Side-chain swaps in a minibinder against an Immunity protein 52 domain

The target was an Immunity protein 52 domain-containing protein from Flavobacteriaceae, possibly only one domain of the full protein.

Target sequence: MKNNSIQQITITWGFRKQTLKECTEELIIFLERLKRFDNRLNTWYKTGSSKKEALKDKVVIEYDYIKKMFCKKCADDEYPEYSFNLGLWNGNVIELLSYSIFFTIGGSKVGNNMVQFTFPKEGELYEYYSIRENWEKLLELFINHWKPNQYYNFKDDLIEL

The site lay mostly across the target's β-strands, with neighbouring loops and helices around its edge. The binder had 63 residues and formed two helices joined by a loop.

Starting binder: SELERQIAETKEQMREVVNQLGEVNRAFSTKGEPFDKKKASRLGIEHGKLDEKLKALQEKLAQ

Backbone model:
Amino acid sequence: MKNNSIQQITITWGFRKQTLKECTEELIIFLERLKRFDNRLNTWYKTGSSKKEALKDKVVIEYDYIKKMFCKKCADDEYPEYSFNLGLWNGNVIELLSYSIFFTIGGSKVGNNMVQFTFPKEGELYEYYSIRENWEKLLELFINHWKPNQYYNFKDDLIEL
Amino acid sequence: SELERQIAETKEQMREVVNQLGEVNRAFSTKGEPFDKKKASRLGIEHGKLDEKLKALQEKLAQ
């Protein structure tokens, strides 16, 4: 009863060295697939130091824009263990209707590569994805695109592929 | 068995890391706190280390 709230979709994979160009292209395709899958997931902003500041960074799904969103330390010479990292959110100032996604991708030396989508806590999207079948279809999109080694299922159990 | 218990414990630790990452995201999106990118990155590293431990335990169990 109390533990039936959905929280997130999380997928991970092992090392997969990718260039900035490859990560940029992969993210563009993912965001377009997500938009086609559910048109309520069509507007994103880059996360930042505050919601007010972040609302200035509306994502445009174009190569040059997406490429610029990734961390400027993408050369990795000083921090070879880190991936390209990016946080996005829907820009909804009604906090319980807000959702976000975090990417750690293209990494080859330390930690996992990971994508985590965090659901809103109430509202139309929350109700829709609280239905297991709908949640699992969204998970399937994540798995088909990113080809992870592991994911957490609807019951929050770790599943290895 | 002891290995099976250690595997279950490791999976629980990995789930906790995933939940902590979710709270980092929600701290920004629902509470308006600055997005803590460094903490998010450290949690990803921790998850990867736990996964290495999990793989080692599973390999021992399969012997």

All structures and binding changes here were computational predictions, not experimental observations. Each variant was built on, and compared with, the best design so far, called the template.

1. The first variant carried Phe28Trp and Ala40Ser. Phe28, in the binder's first helix, had rested against the target's Thr47, Gly48, Ser50 and Trp89, and Ala40, in the second, against target Phe102. Relative to the template, predicted binding stayed about the same, and neither swap was kept. Tryptophan held those partners and added Lys51 and Ala54, while serine made no steady contact. The site apparently had room for a larger aromatic ring.

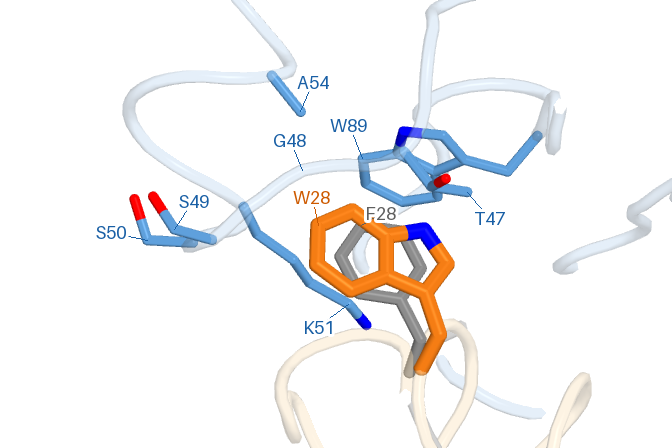
Phe28Trp near target Thr47, Lys51 and Trp89, with the old side chain in gray, the new one in orange and target residues in blue. Here and below, any dashes link polar atoms that lie close in one sampled model; only those that persist from model to model count as bonds in the text.

2. Leu21Phe and Asn25Gln both lay in the first helix. Leu21 had touched the target's Phe102 and Gln116, and Asn25 had hydrogen-bonded to Gln116. Predicted binding was judged better, and this variant became the template. Phe21 additionally reached target Met114. Gln25 hydrogen-bonded to the target's Ser100 and Gln116 and to the backbone of Ile101, Phe102 and Gln116. Its extra methylene probably brought the amide within reach of these strands, although the credit could not be divided between the swaps.

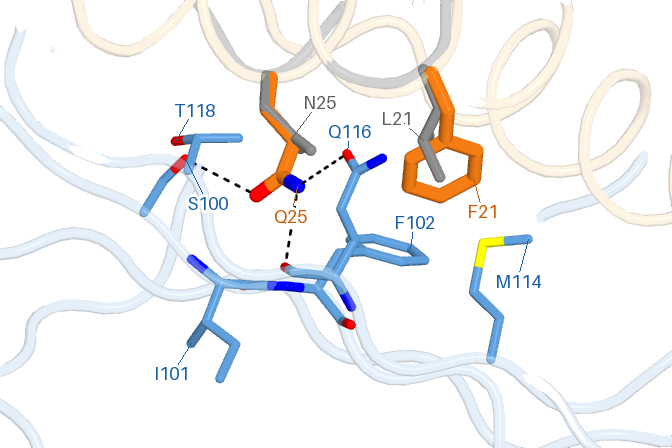
Asn25Gln and Leu21Phe with target Ser100, Phe102, Met114 and Gln116.

3. Next came Lys31Arg and Ile45Val. Lys31, at the end of the first helix, had no steady partner, and Ile45, in the second, had leaned on the target's Tyr79 and Val110. The computed effect on binding was neutral, so the template stood. Arginine only grazed target Glu95, and valine kept Val110 alone, suggesting that the Tyr79 contact mattered little.

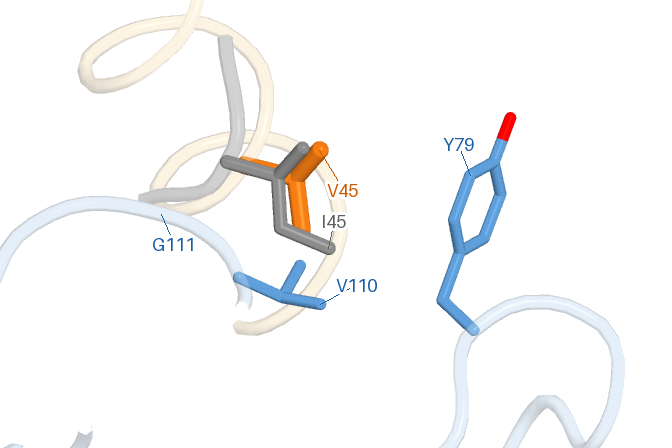
Ile45Val beside target Tyr79 and Val110.

4. The binder was changed by Phe28Leu and Lys31Arg. Phe28 had nestled among the target's Thr47, Gly48, Ser50, Lys51 and Trp89, while Lys31 was free. A large impairment of predicted binding followed, and the variant was dropped. Leucine kept most of those neighbours and gained Ala54, but lost Gly48. Since Arg31 had been tolerated in variant 3, leucine was the likely cause, perhaps because a branched chain could not lie against the loop as a flat ring did.

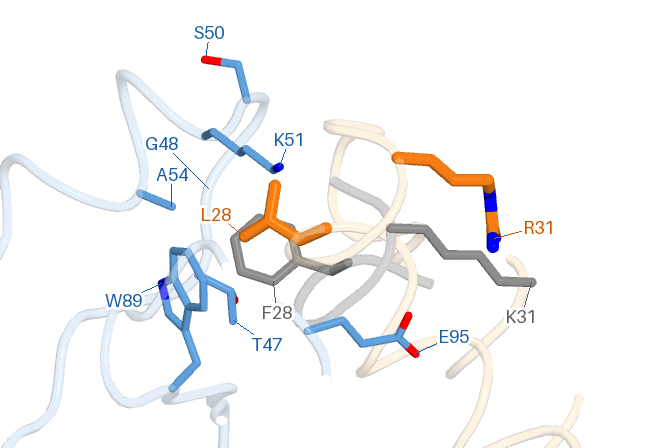
Phe28Leu and Lys31Arg with target Gly48, Trp89 and Glu95.

5. This variant combined Arg15Gln and Phe28Ile. Arg15, in the first helix, had contacted the target's Asp156 and formed a salt bridge with Asp157, and Phe28 had occupied its site by target Trp89. Modelled binding deteriorated sharply, and the template was retained. Gln15 lost the salt bridge but touched target Tyr152, while Ile28 met only Thr47. Either swap could have contributed, but the result fitted a need for an aromatic ring at position 28.

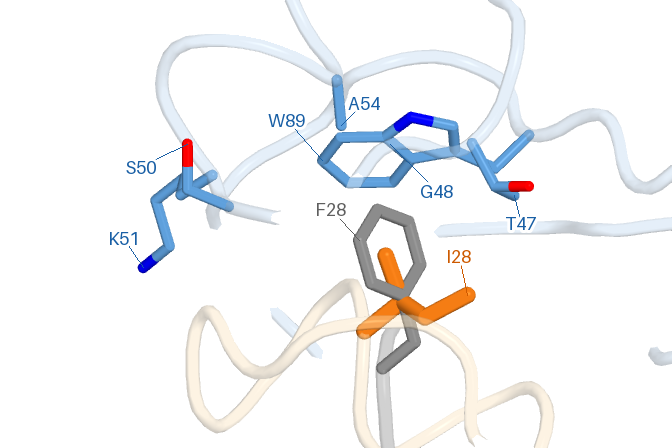
Phe28Ile among target Thr47, Gly48 and Trp89.

6. Phe21Leu restored the original leucine, and Gly44Ala added a methyl group to the second helix. Phe21 had touched the target's Phe102, Met114 and Gln116, whereas Gly44 had only brushed target Gly111 and Asn112. The variant's predicted binding was rated better, making it the new template. Leu21 gave up Met114, and Ala44 now packed against it. Alanine may have filled a small gap and steadied the helix, though neither swap was tested alone.

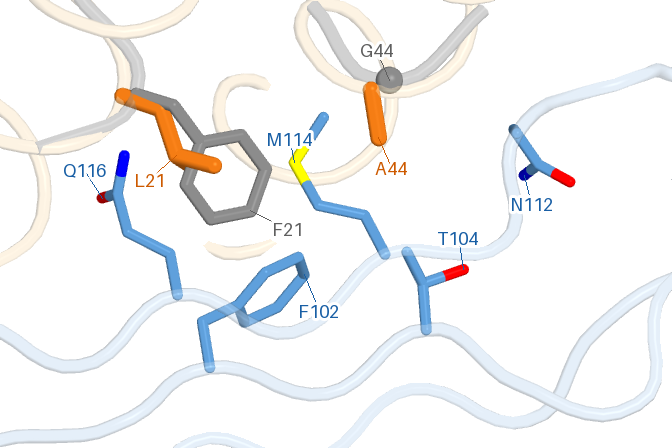
Phe21Leu and Gly44Ala with target Phe102, Met114 and Gln116.

7. Gln25Leu and Ser29Ile sat one turn apart. Gln25 had made its hydrogen bonds to the target's strands, and the backbone of Ser29 had bonded to target Lys51 and Ser98. The predicted effect on binding was negative, and both swaps were discarded. Leu25 touched only Ser100, while Ile29 kept the Lys51 bond and met target Trp89, Glu95 and Ser98. Hydrophobic bulk beside polar groups may have been costly at either position.

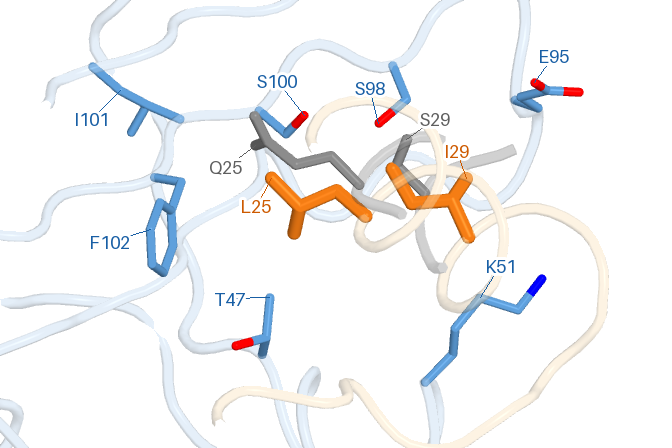
Gln25Leu and Ser29Ile with target Lys51, Glu95, Ser98 and Ser100.

8. The binder next received Gln25Ser and Lys31Arg. Gln25 had bridged the target's Ser100 and Gln116, and Lys31 had no regular contact. No net effect on computed binding followed, so the template stayed. Serine merely skimmed target Ser100, Gln116 and Thr118, and arginine skimmed Glu95. The contacts did not explain why losing so many hydrogen bonds was tolerated, but glutamine was evidently not essential here.

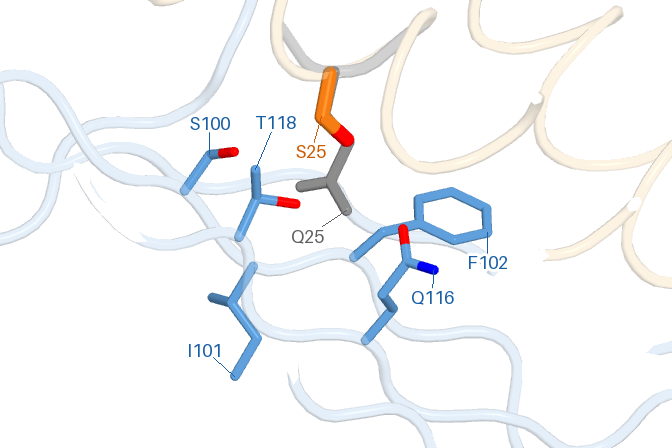
Gln25Ser near target Ser100, Gln116 and Thr118.

9. Arg15Lys was paired with Glu52Asn. In this template Arg15 had formed a salt bridge and a backbone hydrogen bond with the target's Asp156, and Glu52, in the second helix, lay loosely by target Phe15 and Gly111. Predicted binding persisted essentially unchanged, and neither swap was adopted. Lysine simply rested on Asp156, and asparagine remained peripheral. The salt bridge was perhaps worth little because water competed for both charges.

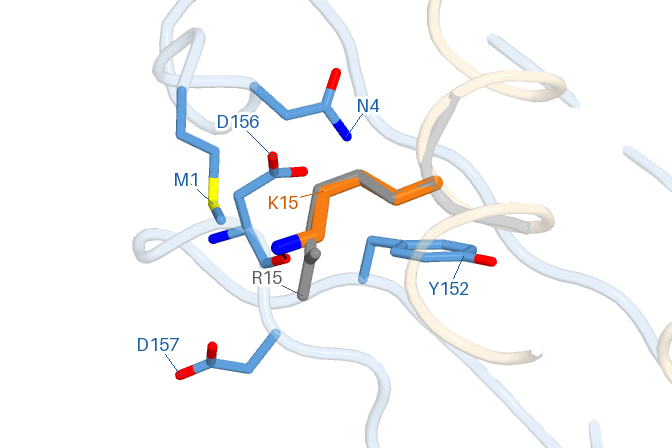
Arg15Lys with target Tyr152, Asp156 and Asp157.

10. Asn19Arg and Gln58Lys each added a positive charge. Asn19, in the first helix, had hydrogen-bonded to the target's Gln8, and Gln58, late in the second, to target Glu160. Modelled binding was judged equivalent, leaving the template in place. Arg19 turned to target Asn4, and Lys58 formed a salt bridge with Glu160. Trading one polar contact for another apparently gained nothing.

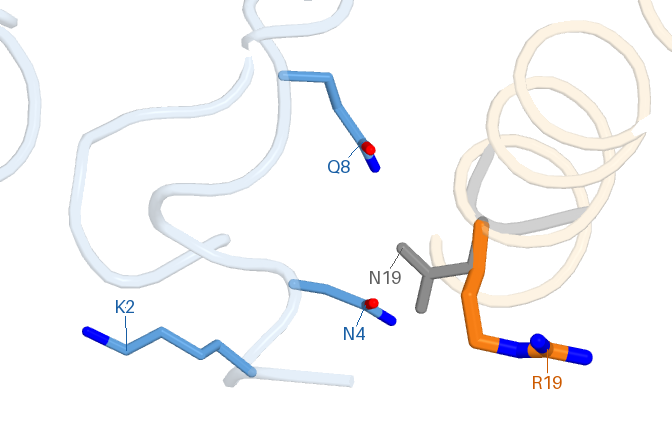
Asn19Arg near target Asn4 and Gln8.

11. The swaps here were Arg15Tyr and Lys31Arg. Arg15 had paired with the target's Asp156, and Lys31 had no lasting partner. The effect on predicted binding was neutral, and the variant was set aside. Tyrosine lay against target Tyr152 and hydrogen-bonded to Asp156, while Arg31 stayed free. Position 15 seemed not to require a charge.

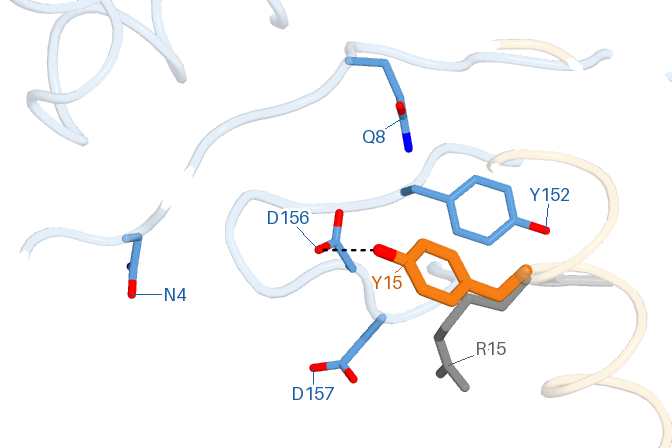
Arg15Tyr with target Tyr152 and Asp156.

12. The second helix was altered by Lys38Tyr and Glu52Asn. Lys38 had grazed the target's Asp76, and Glu52 its Phe15 and Gly111. The modelled result was no net change in binding, so the template continued. Tyrosine settled on target Cys74 and Ala75, while asparagine found no steady partner. Extra packing at this rim apparently counted for little.

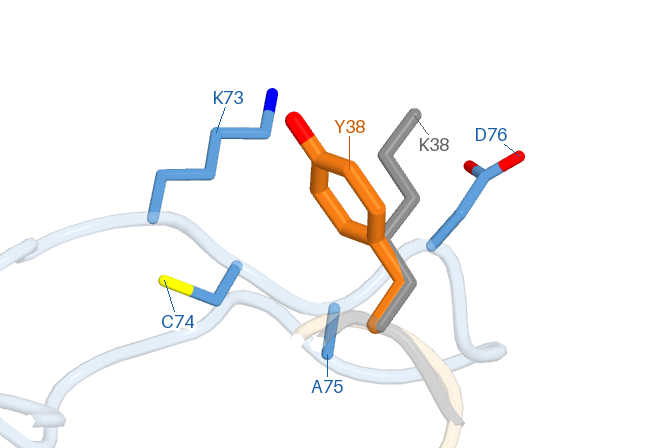
Lys38Tyr beside target Cys74, Ala75 and Asp76.

13. This variant held Asn19Phe and Asp51Asn. Asn19 had bonded to the target's Gln8, and Asp51, in the second helix, to target Gln150, close to the like charge of Glu160. Predicted binding remained level, and neither swap was carried forward. Phe19 scarcely reached target Gln7 and Gln8, and Asn51 kept the Gln150 bond without the charge. Either the lost bond and the relieved repulsion were both minor, or they cancelled.

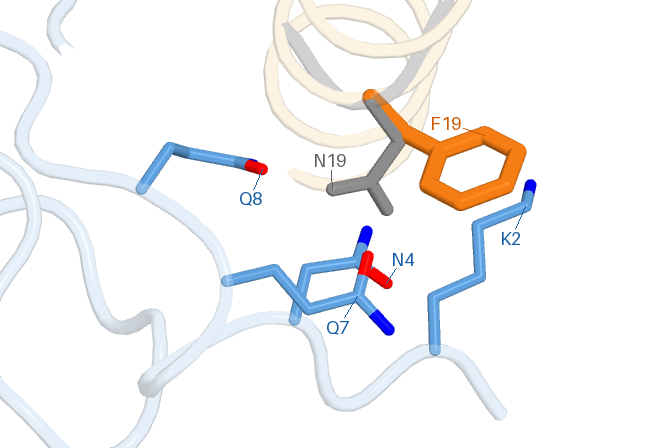
Asn19Phe near target Gln7 and Gln8.

14. Gln25Asn came with Phe35Met. Gln25 had bonded across the target's strands. Phe35, in the binder's loop, had packed against target Thr47 and Phe102 and shared a backbone hydrogen bond with Gly48. Computed binding was judged far worse, and the variant was rejected. Asn25 retained Phe102 and Gln116, while Met35 touched only Phe102. As even serine had been tolerated at position 25, the lost ring was the likelier cause, a flexible methionine perhaps failing to hold the loop against Gly48.

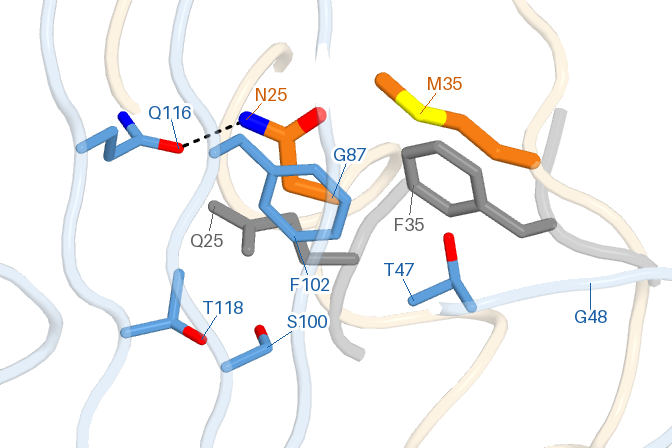
Gln25Asn and Phe35Met with target Thr47, Gly48, Phe102 and Gln116.

15. Val18Leu and Ala40Arg enlarged a side chain in each helix. Val18 had sat on the target's Thr10 and Tyr152, and Ala40 on its Phe102. The effect on modelled binding was negative, so the template was kept. Leu18 added target Gln8 and Arg40 bonded to Gln116, but the binder's Leu21 lost both Phe102 and Gln116. One or both larger residues probably crowded the middle of the interface.

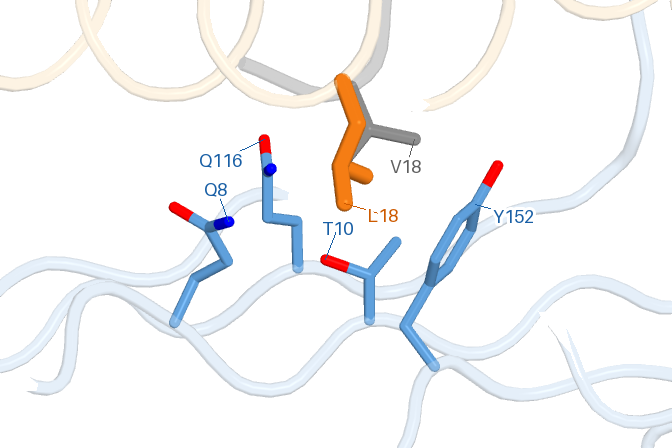
Val18Leu among target Gln8, Thr10, Gln116 and Tyr152.

16. Arg15Lys and Asn19Arg were then tried together. The old residues had bonded to the target's Asp156 and Gln8, respectively. No net effect on binding was predicted, and the template stood. Lysine kept only its packing on Asp156, and arginine had no steady contact, again suggesting that these polar bonds were dispensable.

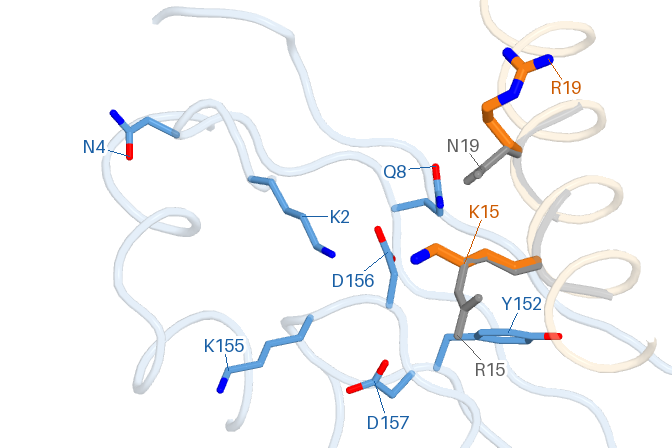
Arg15Lys and Asn19Arg with target Gln8, Tyr152 and Asp156.

17. This variant carried Arg26Lys and Ile45Val. Arg26, in the first helix, had hydrogen-bonded to the target's Gln8 and the backbone of Gln7, and Ile45 had touched target Asn112. Expected binding held steady, and the swaps were not retained. Lysine only brushed target Gln7 and Lys121, while valine met Tyr79, Val110 and Asn112. Both positions appeared to accept a similar substitute.

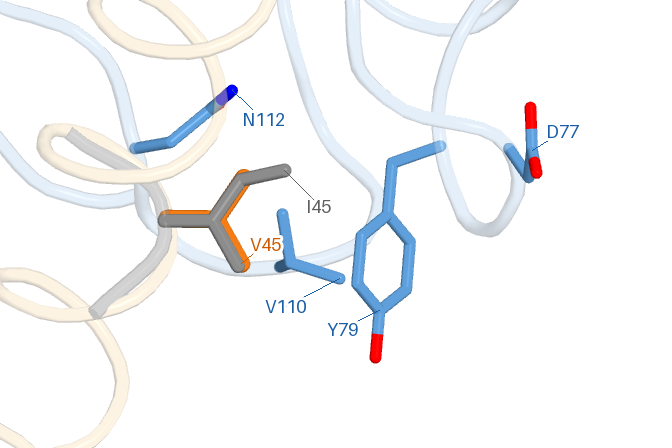
Ile45Val with target Tyr79, Val110 and Asn112.

18. Arg15Leu and Ser41Phe introduced hydrophobic side chains. Arg15 had paired with the target's Asp156, and Ser41, in the second helix, had lightly touched target Asn85 and Phe102. Predicted binding was rated equivalent, so the template remained. Leucine lay on target Tyr152 and Asp156, and phenylalanine on Tyr79 and Asn85. The new packing may have done no more than offset the lost salt bridge.

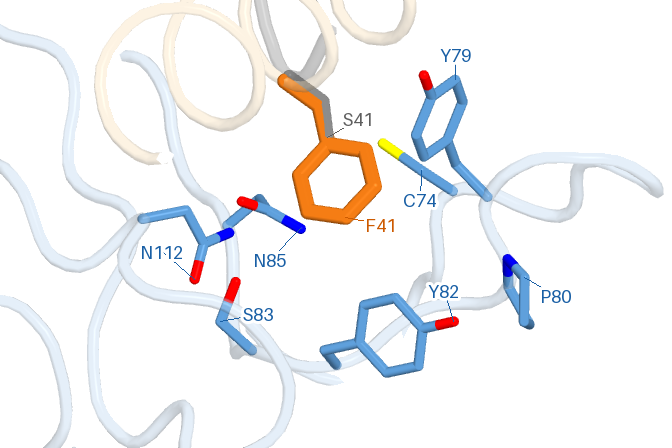
Ser41Phe beside target Tyr79 and Asn85.

19. Gln25Phe was combined with Phe35Lys. Gln25 had bonded to the target's strands, and Phe35 had contacted target Thr47, Gly48 and Phe102. The computed effect on binding was strongly negative, and the variant was discarded. The binder shifted on the target, leaving Phe25 against Phe102 alone and Lys35 without a steady partner. A bulky ring among polar groups and a charge replacing the loop's ring could each have contributed.

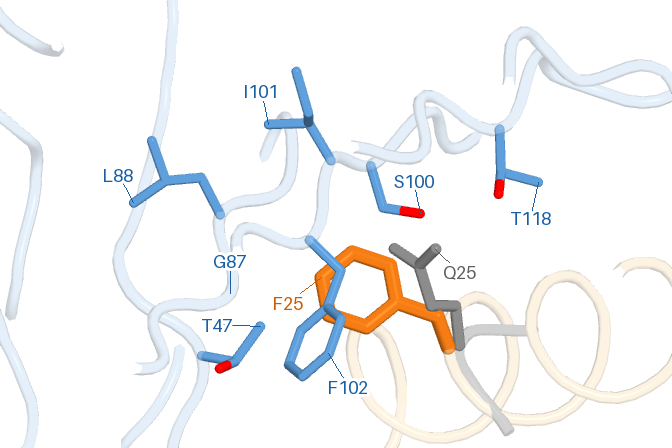
Gln25Phe with target Ser100, Ile101, Phe102 and Thr118.

The best design overall was variant 6, which differed from the start only by Asn25Gln and Gly44Ala. It was predicted to bind far better than the starting binder, and its interface was modelled with confidence.

Final binder: SELERQIAETKEQMREVVNQLGEVQRAFSTKGEPFDKKKASRLAIEHGKLDEKLKALQEKLAQ

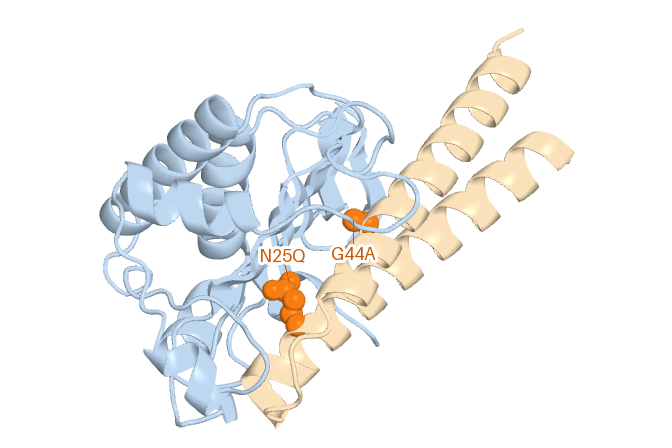
The final complex, with the target in pale blue, the binder in pale orange and the side chains that differ from the start as orange spheres.

The predictions favored two aromatic anchors on the binder: phenylalanine or tryptophan at position 28, between the target's Thr47–Ser50 loop and Trp89, and phenylalanine at 35, against target Thr47 and Phe102. Every variant that lost either ring fared far worse, though always alongside a second swap. Over the strands, they favored a polar residue at binder position 25, with glutamine reaching target Ser100 and Gln116 and serine also tolerated, and alanine at 44 against target Met114. Val18, Leu21 and Ala40 completed the binder's central packing.

Binder positions 15, 19, 26, 31, 38, 41, 45, 51, 52 and 58 accepted swaps without predicted gain. The changes the predictions argued against were non-aromatic residues at 28 or 35 and, less certainly, bulky hydrophobic residues at 25 or 29 and larger side chains at 18 and 40 together.